The starting design was a 92-residue minibinder set against a DUF5659 domain-containing protein from unclassified Candidatus Peregrinibacteria.

Target sequence: MSTHETYNTSDLPQASFLHAAGIPLVKIERIDERRSEFQFEHTADIQKLLQIFASGREVSMVPSRLLASHKHLKSLLWSQP

Starting binder: SNPLILTFTFTAPGPLTKKQKKKIYQQLDDYVDMLEDFGLKATLDITEDENGNITNVTIGSSPDDDDDDDDDSAAAVLRLMSEPFNFDDDDD

Modelled complex:
Amino acid sequence: MSTHETYNTSDLPQASFLHAAGIPLVKIERIDERRSEFQFEHTADIQKLLQIFASGREVSMVPSRLLASHKHLKSLLWSQP
Amino acid sequence: SNPLILTFTFTAPGPLTKKQKKKIYQQLDDYVDMLEDFGLKATLDITEDENGNITNVTIGSSPDDDDDDDDDSAAAVLRLMSEPFNFDDDDD
Repeated sequence: MSTHETYNTSDLPQASFLHAAGIPLVKIERIDERRSEFQFEHTADIQKLLQIFASGREVSMVPSRLLASHKHLKSLLWSQP
Repeated sequence: SNPLILTFTFTAPGPLTKKQKKKIYQQLDDYVDMLEDFGLKATLDITEDENGNITNVTIGSSPDDDDDDDDDSAAAVLRLMSEPFNFDDDDD
């Protein structure tokens, strides 16, 4: 059994949401010329967020935090070779 | 599936200069760009008082309902913007 699991997603909305919620980003790997895979720490907090995201339940989030996370992730994508 | 509804509320500390209004519109463009990156339709509604000051900005977003494609990515996040914009750092 893996004890150092990451949650991997190439979905920018989900990645932006997780980052804005405080989930640590481990790394970003490029999948193809248009998409990258975001790898987050698999913490107990991420399970709750993923359940909310998958179920489509309402979540309160400060918009400026989400925008900042979006810009941050895009900046990291552009800095990749 | 629940529709994604985003409401951004903006308040100004007082009358806005042309420079401040330009910054507000640039910030609004950033939010619209983010929503488009999410694959959402963005709408923009700006409310002004009797003096022409921006008192409320609502940015709405929704999935594309006229499309029957199965694009049910988990973008159903309700966000509330309940903070004033800050213009305290404007380098000349």

Every structure and binding effect described here was computed, and none was measured.

The binder's first helix lay across a helical face of the target, with Tyr31, Met34 and Phe38 supplying nonpolar contacts and Asp30 and Asp37 pairing with target Lys71 and Lys74. Binder Phe8 rested on target Pro63. The binder's fourth strand and the loop after it reached target Phe53, Met61, Pro63 and Ser64. Each variant mutated the best binder so far, called the running best.

## Variant 1: Y31F, A76V, L78W

Binder Tyr31 packed against target Pro63 and Leu67, while Ala76 grazed target Gly56 and Leu78 grazed target Glu58 and Val59. Under Y31F, A76V and L78W, predicted binding was worse. No reliable pose emerged, so the lost hydroxyl could not be separated from the added bulk on the strand.

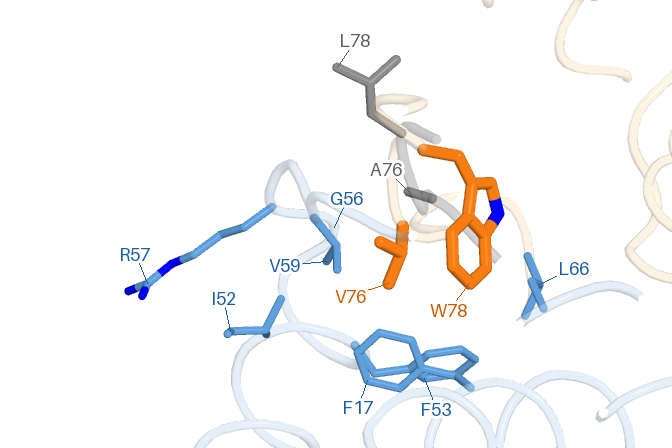
L78W and A76V are shown near target Phe53, Gly56 and Val59, with old side chains gray, new ones orange and target residues blue. In every panel, a dashed line is a polar contact in that particular model; some don't hold up in repeat predictions, and the text doesn't count them.

## Variant 2: L6M, D33E, L80F

Binder Leu6 and Asp33 had no consistent target contact, and Leu80 brushed target Met61 and Pro63. With L6M, D33E and L80F, computed binding was essentially unaffected, and the starting design stayed.

Met6 grazed target Leu66, Glu33 formed a salt bridge with target Lys74, and Phe80 packed against target Met61, Pro63 and Leu66. However, binder Phe8 left target Pro63 and binder Glu83 lost its hydrogen bond to target Ser64, perhaps cancelling the gains.

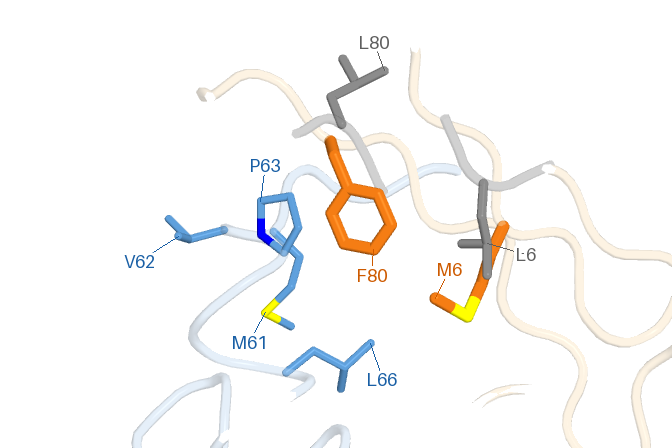
L80F and L6M are shown beside target Met61, Pro63 and Leu66.

## Variant 3: Y31I

Y31I alone replaced the binder ring lying on target Pro63 and Leu67. The predicted outcome, against the running best, was a loss, and the complex had no dependable pose. Isoleucine is shorter and branches near the backbone, so it probably could not cover the same surface. Being hydrophobic was apparently not enough.

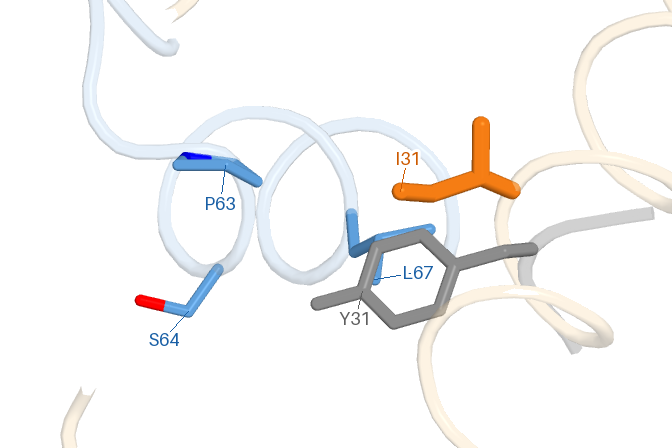
Y31I is shown with target Pro63, Ser64 and Leu67.

## Variant 4: Y31K, F38L, L80F

Y31K changed that ring again, and L80F the light contact with target Met61 and Pro63. F38L altered the binder residue nestled among target Leu12, Pro13, Ser16 and His70. Relative to the running best, the trio made a far poorer predicted binder. Its placement was uncertain, but removing two helix rings and putting a charge against nonpolar surface was a plausible cause.

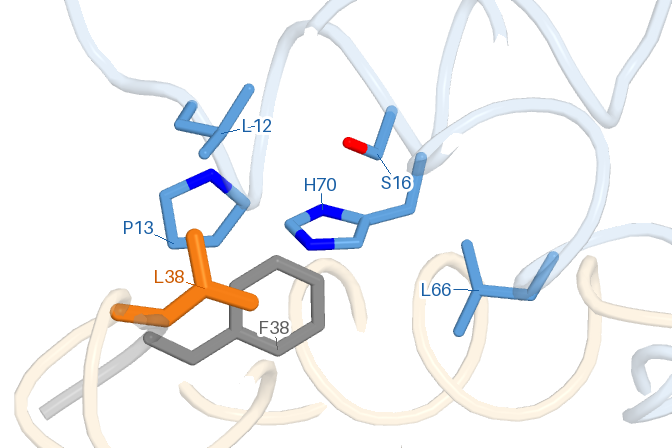
F38L is overlaid on the earlier pose, near target Leu12, Pro13, Ser16 and His70.

## Variant 5: Y31I, A76L, L80E

Y31I returned with A76L and L80E, at binder positions that had skimmed target Gly56 and target Met61 and Pro63, respectively. Under these mutations, modelled binding was worse, again without a settled pose. Y31I had been unfavorable alone, so little could be learned about its companions.

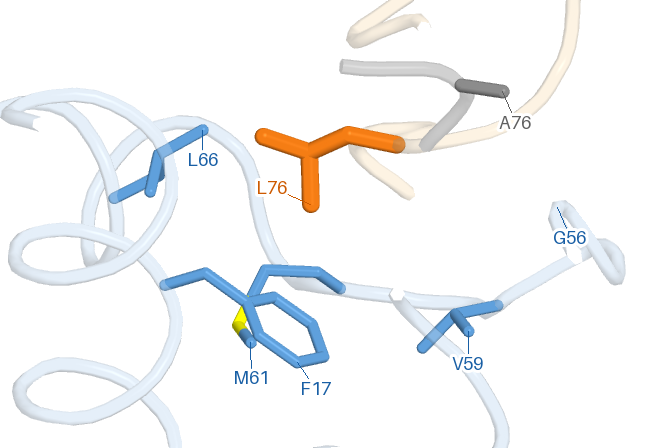
A76L is overlaid on the earlier pose, near target Gly56, Val59 and Met61.

## Variant 6: F8V, M34V, L80I

Binder Phe8 lay on target Pro63, Met34 spanned target Leu66, Leu67 and His70, and Leu80 sat lightly by target Met61 and Pro63. With F8V, M34V and L80I, predicted binding suffered badly. No trustworthy arrangement was found. The valines may have been too short to reach their partners, and valine also suits a helix less well than methionine.

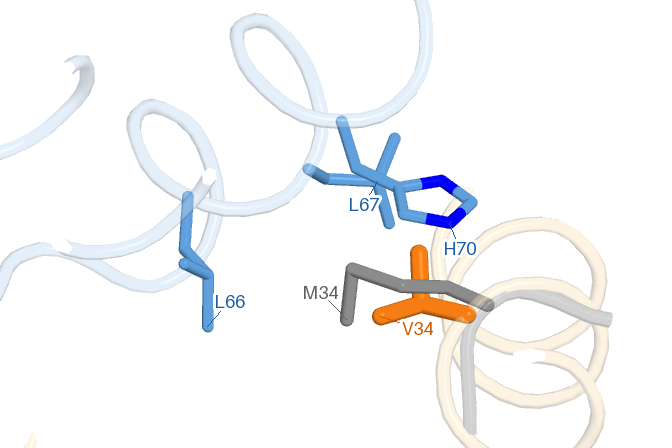
M34V is shown facing target Leu66, Leu67 and His70.

## Variant 7: N56R, A75F, M81K

Binder Asn56 had no regular target partner, Ala75 grazed target Phe53, and Met81 packed against target Pro63. The computed outcome for N56R, A75F and M81K was a gain, and this became the running best.

Arg56 still made no steady contact, and Phe75 only brushed target Ala54. Lys81 lay against target Ser60 and made a backbone-to-backbone hydrogen bond with target Met61, while binder Leu78 settled onto target Phe53. The segment seemed better seated along the target's loop, though no single mutation could be credited.

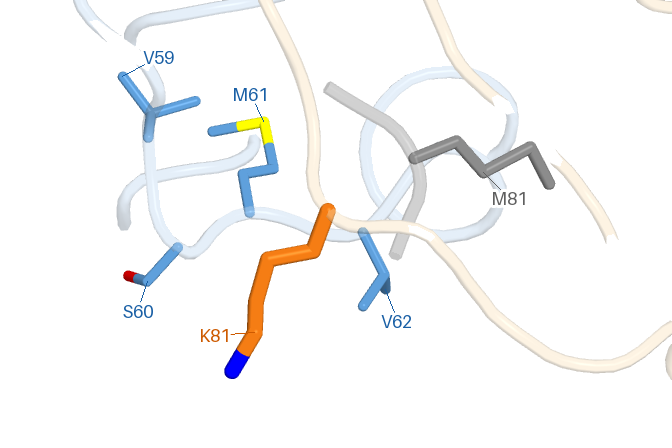
M81K is shown near target Ser60, Met61 and Val62, with the old binder overlaid on the new pose.

## Variant 8: L80F

Binder Leu80 by now packed against target Met61, Pro63 and Leu66. Relative to the running best, L80F made a better predicted binder and was carried forward.

Phe80 kept the same partners. Binder Phe8 gained target Leu66, and binder Leu78 traded target Phe17 for Ile52 and Gly56. The larger ring probably filled this nonpolar patch more completely. Variant 2 had carried it without a net gain, so its value seemed to depend on its surroundings.

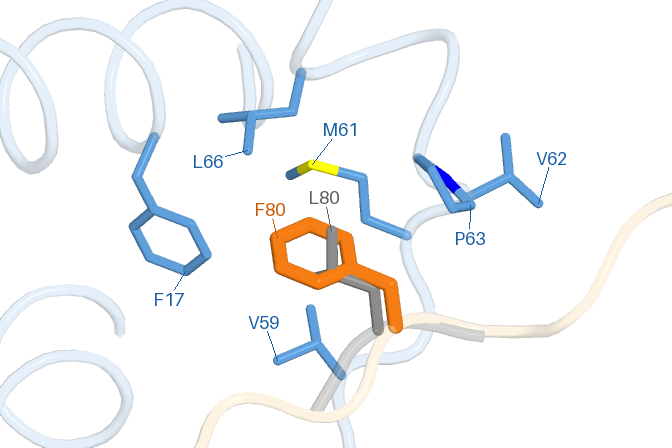
L80F is shown among target Val59, Met61, Pro63 and Leu66.

## Variant 9: N2S, F8I, D30E

Binder Asn2 made no steady contact, Phe8 covered target Pro63 and Leu66, and Asp30 lay against target Leu67 and Lys71, pairing with the lysine. Under N2S, F8I and D30E, predicted binding was much worse.

Ser2 stayed uninvolved, Ile8 lost target Leu66, and Glu30 kept the salt bridge but no longer packed against target Lys71. Binder Val77 also lost its backbone bond to target Arg57. Removing the ring may have loosened the neighboring packing, though its effect was not isolated.

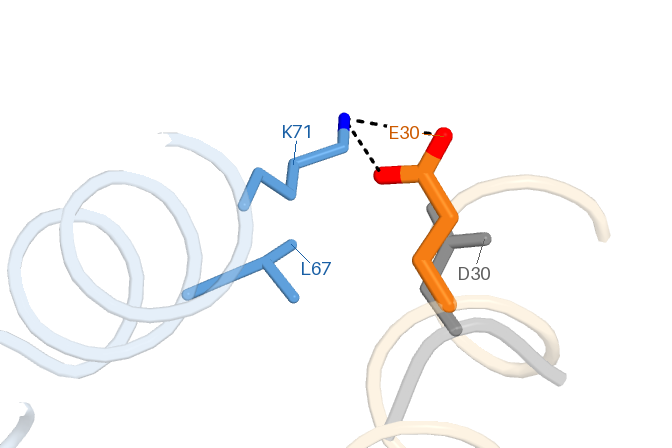
D30E is shown beside target Leu67 and Lys71.

## Variant 10: L4D, D37N, A76N

Binder Leu4 rested on target Pro13 and Phe53, and Ala76 skimmed target Phe53 through Gly56. Binder Asp37 hydrogen-bonded to target His70 and paired with target Lys74. With L4D, D37N and A76N, computed binding suffered heavily, and no pose was convincing. A charge on a nonpolar patch and the removal of a salt-bridging acid were both possible causes.

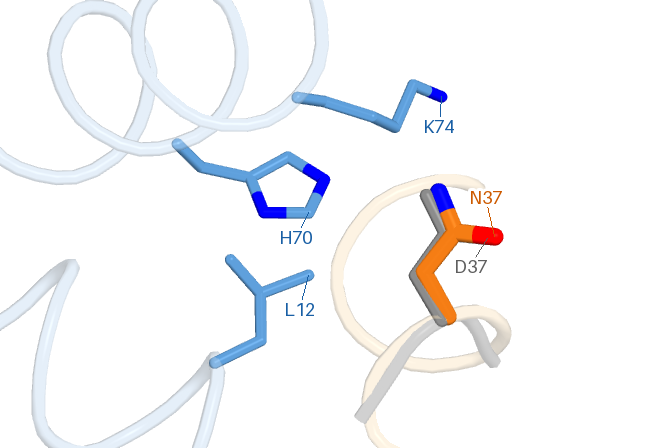
D37N is shown with target Leu12, His70 and Lys74.

## Variant 11: D30N, V77T, F80Q

Binder Asp30 paired with target Lys71, Val77 bonded through its backbone to target Arg57, and Phe80 covered target Met61, Pro63 and Leu66. The predicted outcome for D30N, V77T and F80Q was a large loss. The binder could not be placed reliably. Neutral asparagine cannot form the salt bridge, and polar glutamine was probably a poor substitute for the ring.

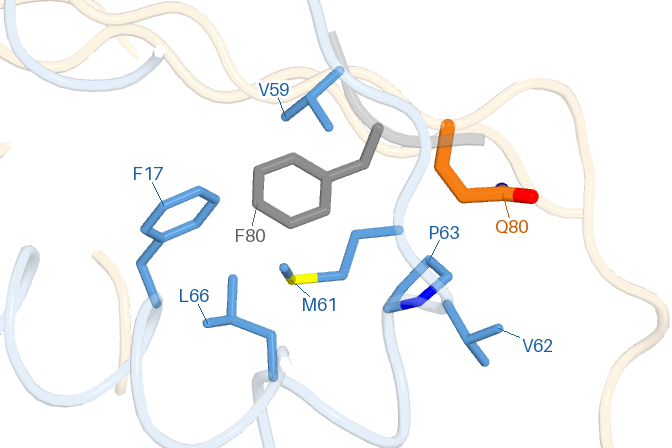
F80Q is shown among target Met61, Pro63 and Leu66.

## Variant 12: F8V, D37H, F38L

Binder Phe8 covered target Pro63 and Leu66, Asp37 engaged target His70 and Lys74, and Phe38 sat by target Leu12, Pro13, Ser16 and His70. Relative to the running best, F8V, D37H and F38L made a much poorer predicted binder, with no firm pose. Two rings and an acid went together, so their individual costs remained unknown.

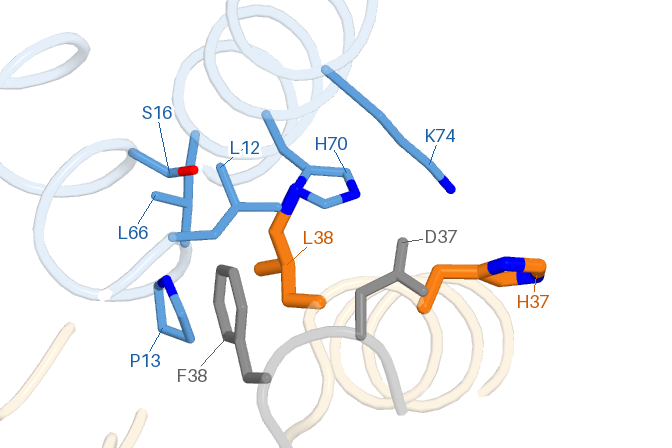
F38L and D37H are shown near target Leu12, Pro13, His70 and Lys74.

## Variant 13: L6M, D33E, A76R

Binder Leu6 and Asp33 still lacked steady partners, and Ala76 only skimmed target Phe53 through Gly56. Under L6M, D33E and A76R, predicted binding was better, and all three were kept.

Met6 packed against target Leu66, and Glu33 reached target Lys74. Arg76 lay along target Ala54 and Ser55 and hydrogen-bonded to the backbone of target Phe53. Longer side chains apparently bridged gaps at the rim. The first two mutations had brought no net gain in variant 2, so Arg76 or the reseated strand may have mattered.

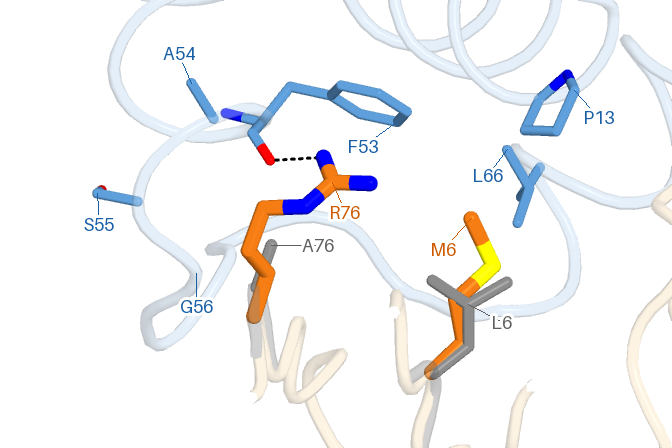
A76R and L6M are shown with target Phe53, Ala54, Ser55 and Leu66.

## Variant 14: L16V, Q26N, E48R

Binder Leu16, Gln26 and Glu48 had no consistent contact with the target. With L16V, Q26N and E48R, computed binding improved, giving a new running best. The replacements made no steady contact either, so the interface offered no explanation. An effect on the binder's own fold or charge was conceivable.

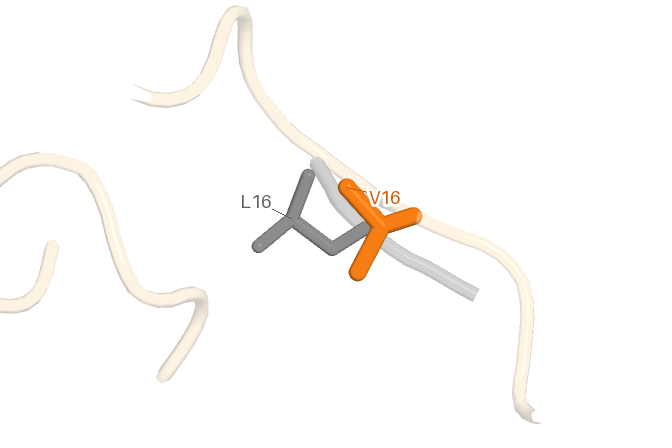
L16V is shown with no target residue close enough to draw.

## Variant 15: K81E

Binder Lys81 lay against target Ser60 and Val62, its backbone bonded to target Met61. The predicted outcome for K81E was a loss. Glu81 sat against target Glu58, and its backbone bond shifted to target Val59. Repulsion between the two acids, with the altered backbone pairing, was the likely reason.

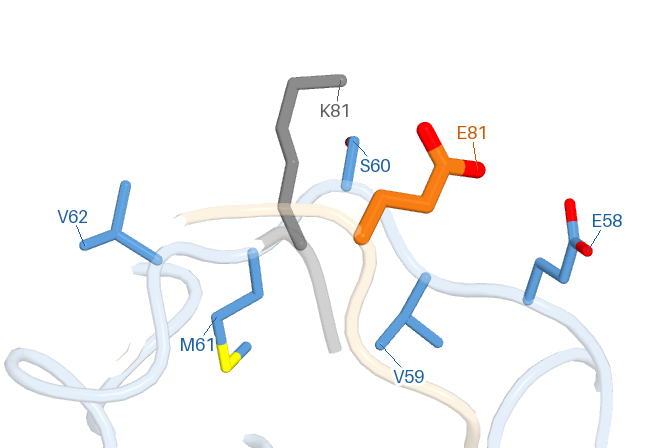
K81E is shown along the target loop from Glu58 to Val62.

## Variant 16: L78F, F80L, E83Q

Binder Leu78 touched target Ile52, Phe53 and Gly56, and Phe80 covered target Val59, Met61, Pro63 and Leu66. Binder Glu83 lay on target Val62 and Pro63 and hydrogen-bonded to target Ser64. Relative to the running best, L78F, F80L and E83Q made a far poorer predicted binder.

Phe78 shifted toward target Phe17 and Val59, Leu80 lost target Val59 and Met61, and Gln83 kept only the backbone bond to target Ser64. Binder Val77 and Arg79 both lost their backbone bonds to target Arg57, suggesting that the redistributed bulk had pried the strand away.

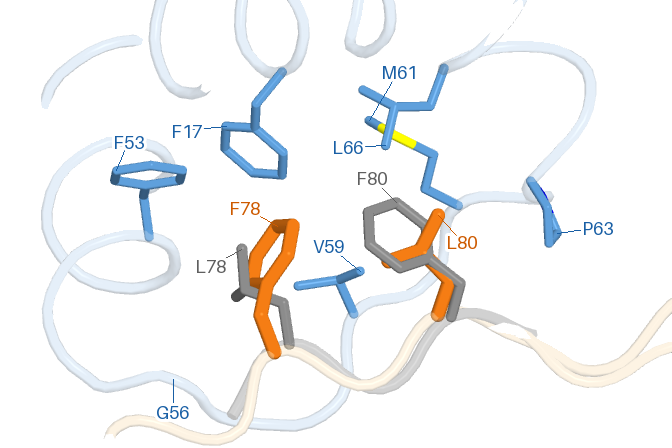
F80L and L78F are shown near target Phe17, Phe53, Val59 and Met61.

## Variant 17: D37Y, L78F, E83R

Binder Asp37 engaged target His70 and Lys74, Leu78 sat by target Phe53, and Glu83 bonded to target Ser64. Under D37Y, L78F and E83R, modelled binding was much worse. Without a credible pose, the loss of two well-placed acids and crowding at binder position 78 remained only candidate explanations.

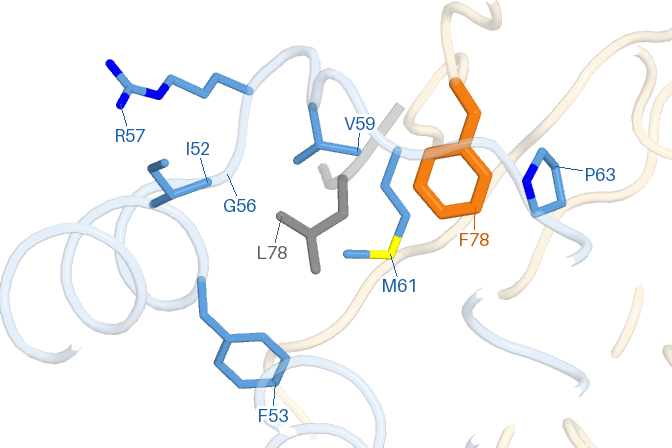
L78F is overlaid on the earlier pose, near target Ile52, Phe53 and Gly56.

## Variant 18: D37E, V77Q, L78P

Binder Asp37 held target His70 and Lys74, Val77 paired with the backbone of target Arg57, and Leu78 touched target Ile52, Phe53 and Gly56. With D37E, V77Q and L78P, predicted binding suffered.

Glu37 preserved both polar interactions, but Gln77 lost the backbone bond and Pro78 retained only target Phe53. Proline lacks a backbone NH and fits strands poorly, so the trouble probably lay in the strand.

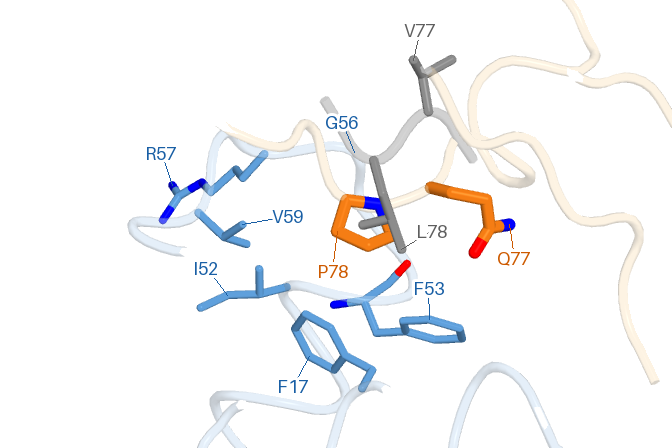
L78P and V77Q are shown near target Ile52, Phe53, Gly56 and Arg57.

## Variant 19: F8Y, F10W, K81I

Binder Phe8 and Phe10 both touched target Pro63, with Phe8 also on target Leu66, and Lys81 lay along target Ser60 to Val62. The computed outcome for F8Y, F10W and K81I was a large loss.

Ile81 kept the lysine's contacts, but neither Tyr8 nor Trp10 held steady contact. Binder Leu4 and Met6 also lost target Pro13 and Leu66, respectively. The larger, more polar rings probably displaced the first strand.

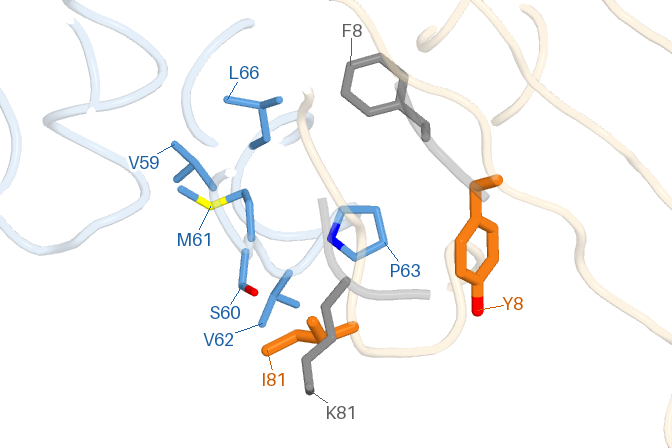
K81I and F8Y are shown with target Ser60, Val62, Pro63 and Leu66.

## What the predictions favor

The best design overall was variant 14, combining L6M, L16V, Q26N, D33E, E48R, N56R, A75F, A76R, L80F and M81K. It was predicted to bind far better than the starting design, with a confidently modelled interface.

Final binder: SNPLIMTFTFTAPGPVTKKQKKKIYNQLDDYVEMLEDFGLKATLDITRDENGNITRVTIGSSPDDDDDDDDDSAFRVLRFKSEPFNFDDDDD

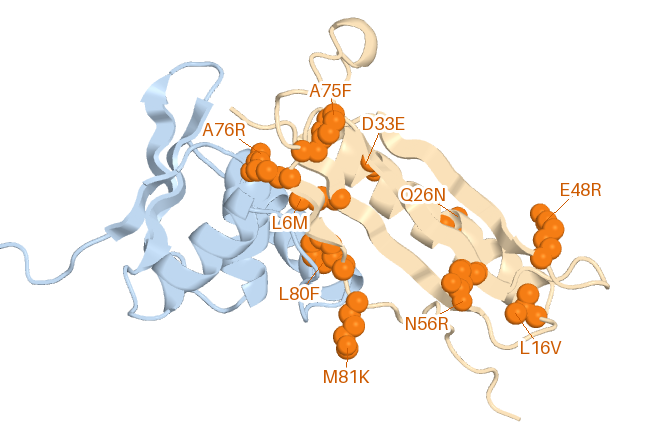
The final complex is shown with the target pale blue, the binder pale orange and the mutated side chains as orange spheres.

The predictions favored close nonpolar coverage of target Pro63, Leu66 and Leu67 by binder Phe8, Tyr31, Met34 and Phe80, with binder Phe38 beside target Leu12 and Pro13. Single mutations supported the rings at 31 and 80, while the others rested on combined changes. Acids at binder positions 30, 33 and 37 complemented target Lys71 and Lys74, and binder Glu83 bonded to target Ser64.

They also favored backbone pairing of binder residues 77, 79 and 81 with target Arg57, Val59 and Met61, with a leucine at binder position 78 against target Phe53. The changes to avoid, by these predictions, were shrinking the interface rings, enlarging those on the binder's first strand, placing charge on nonpolar patches, putting bulk or proline at binder position 78, and bringing an acid at binder position 81 near target Glu58.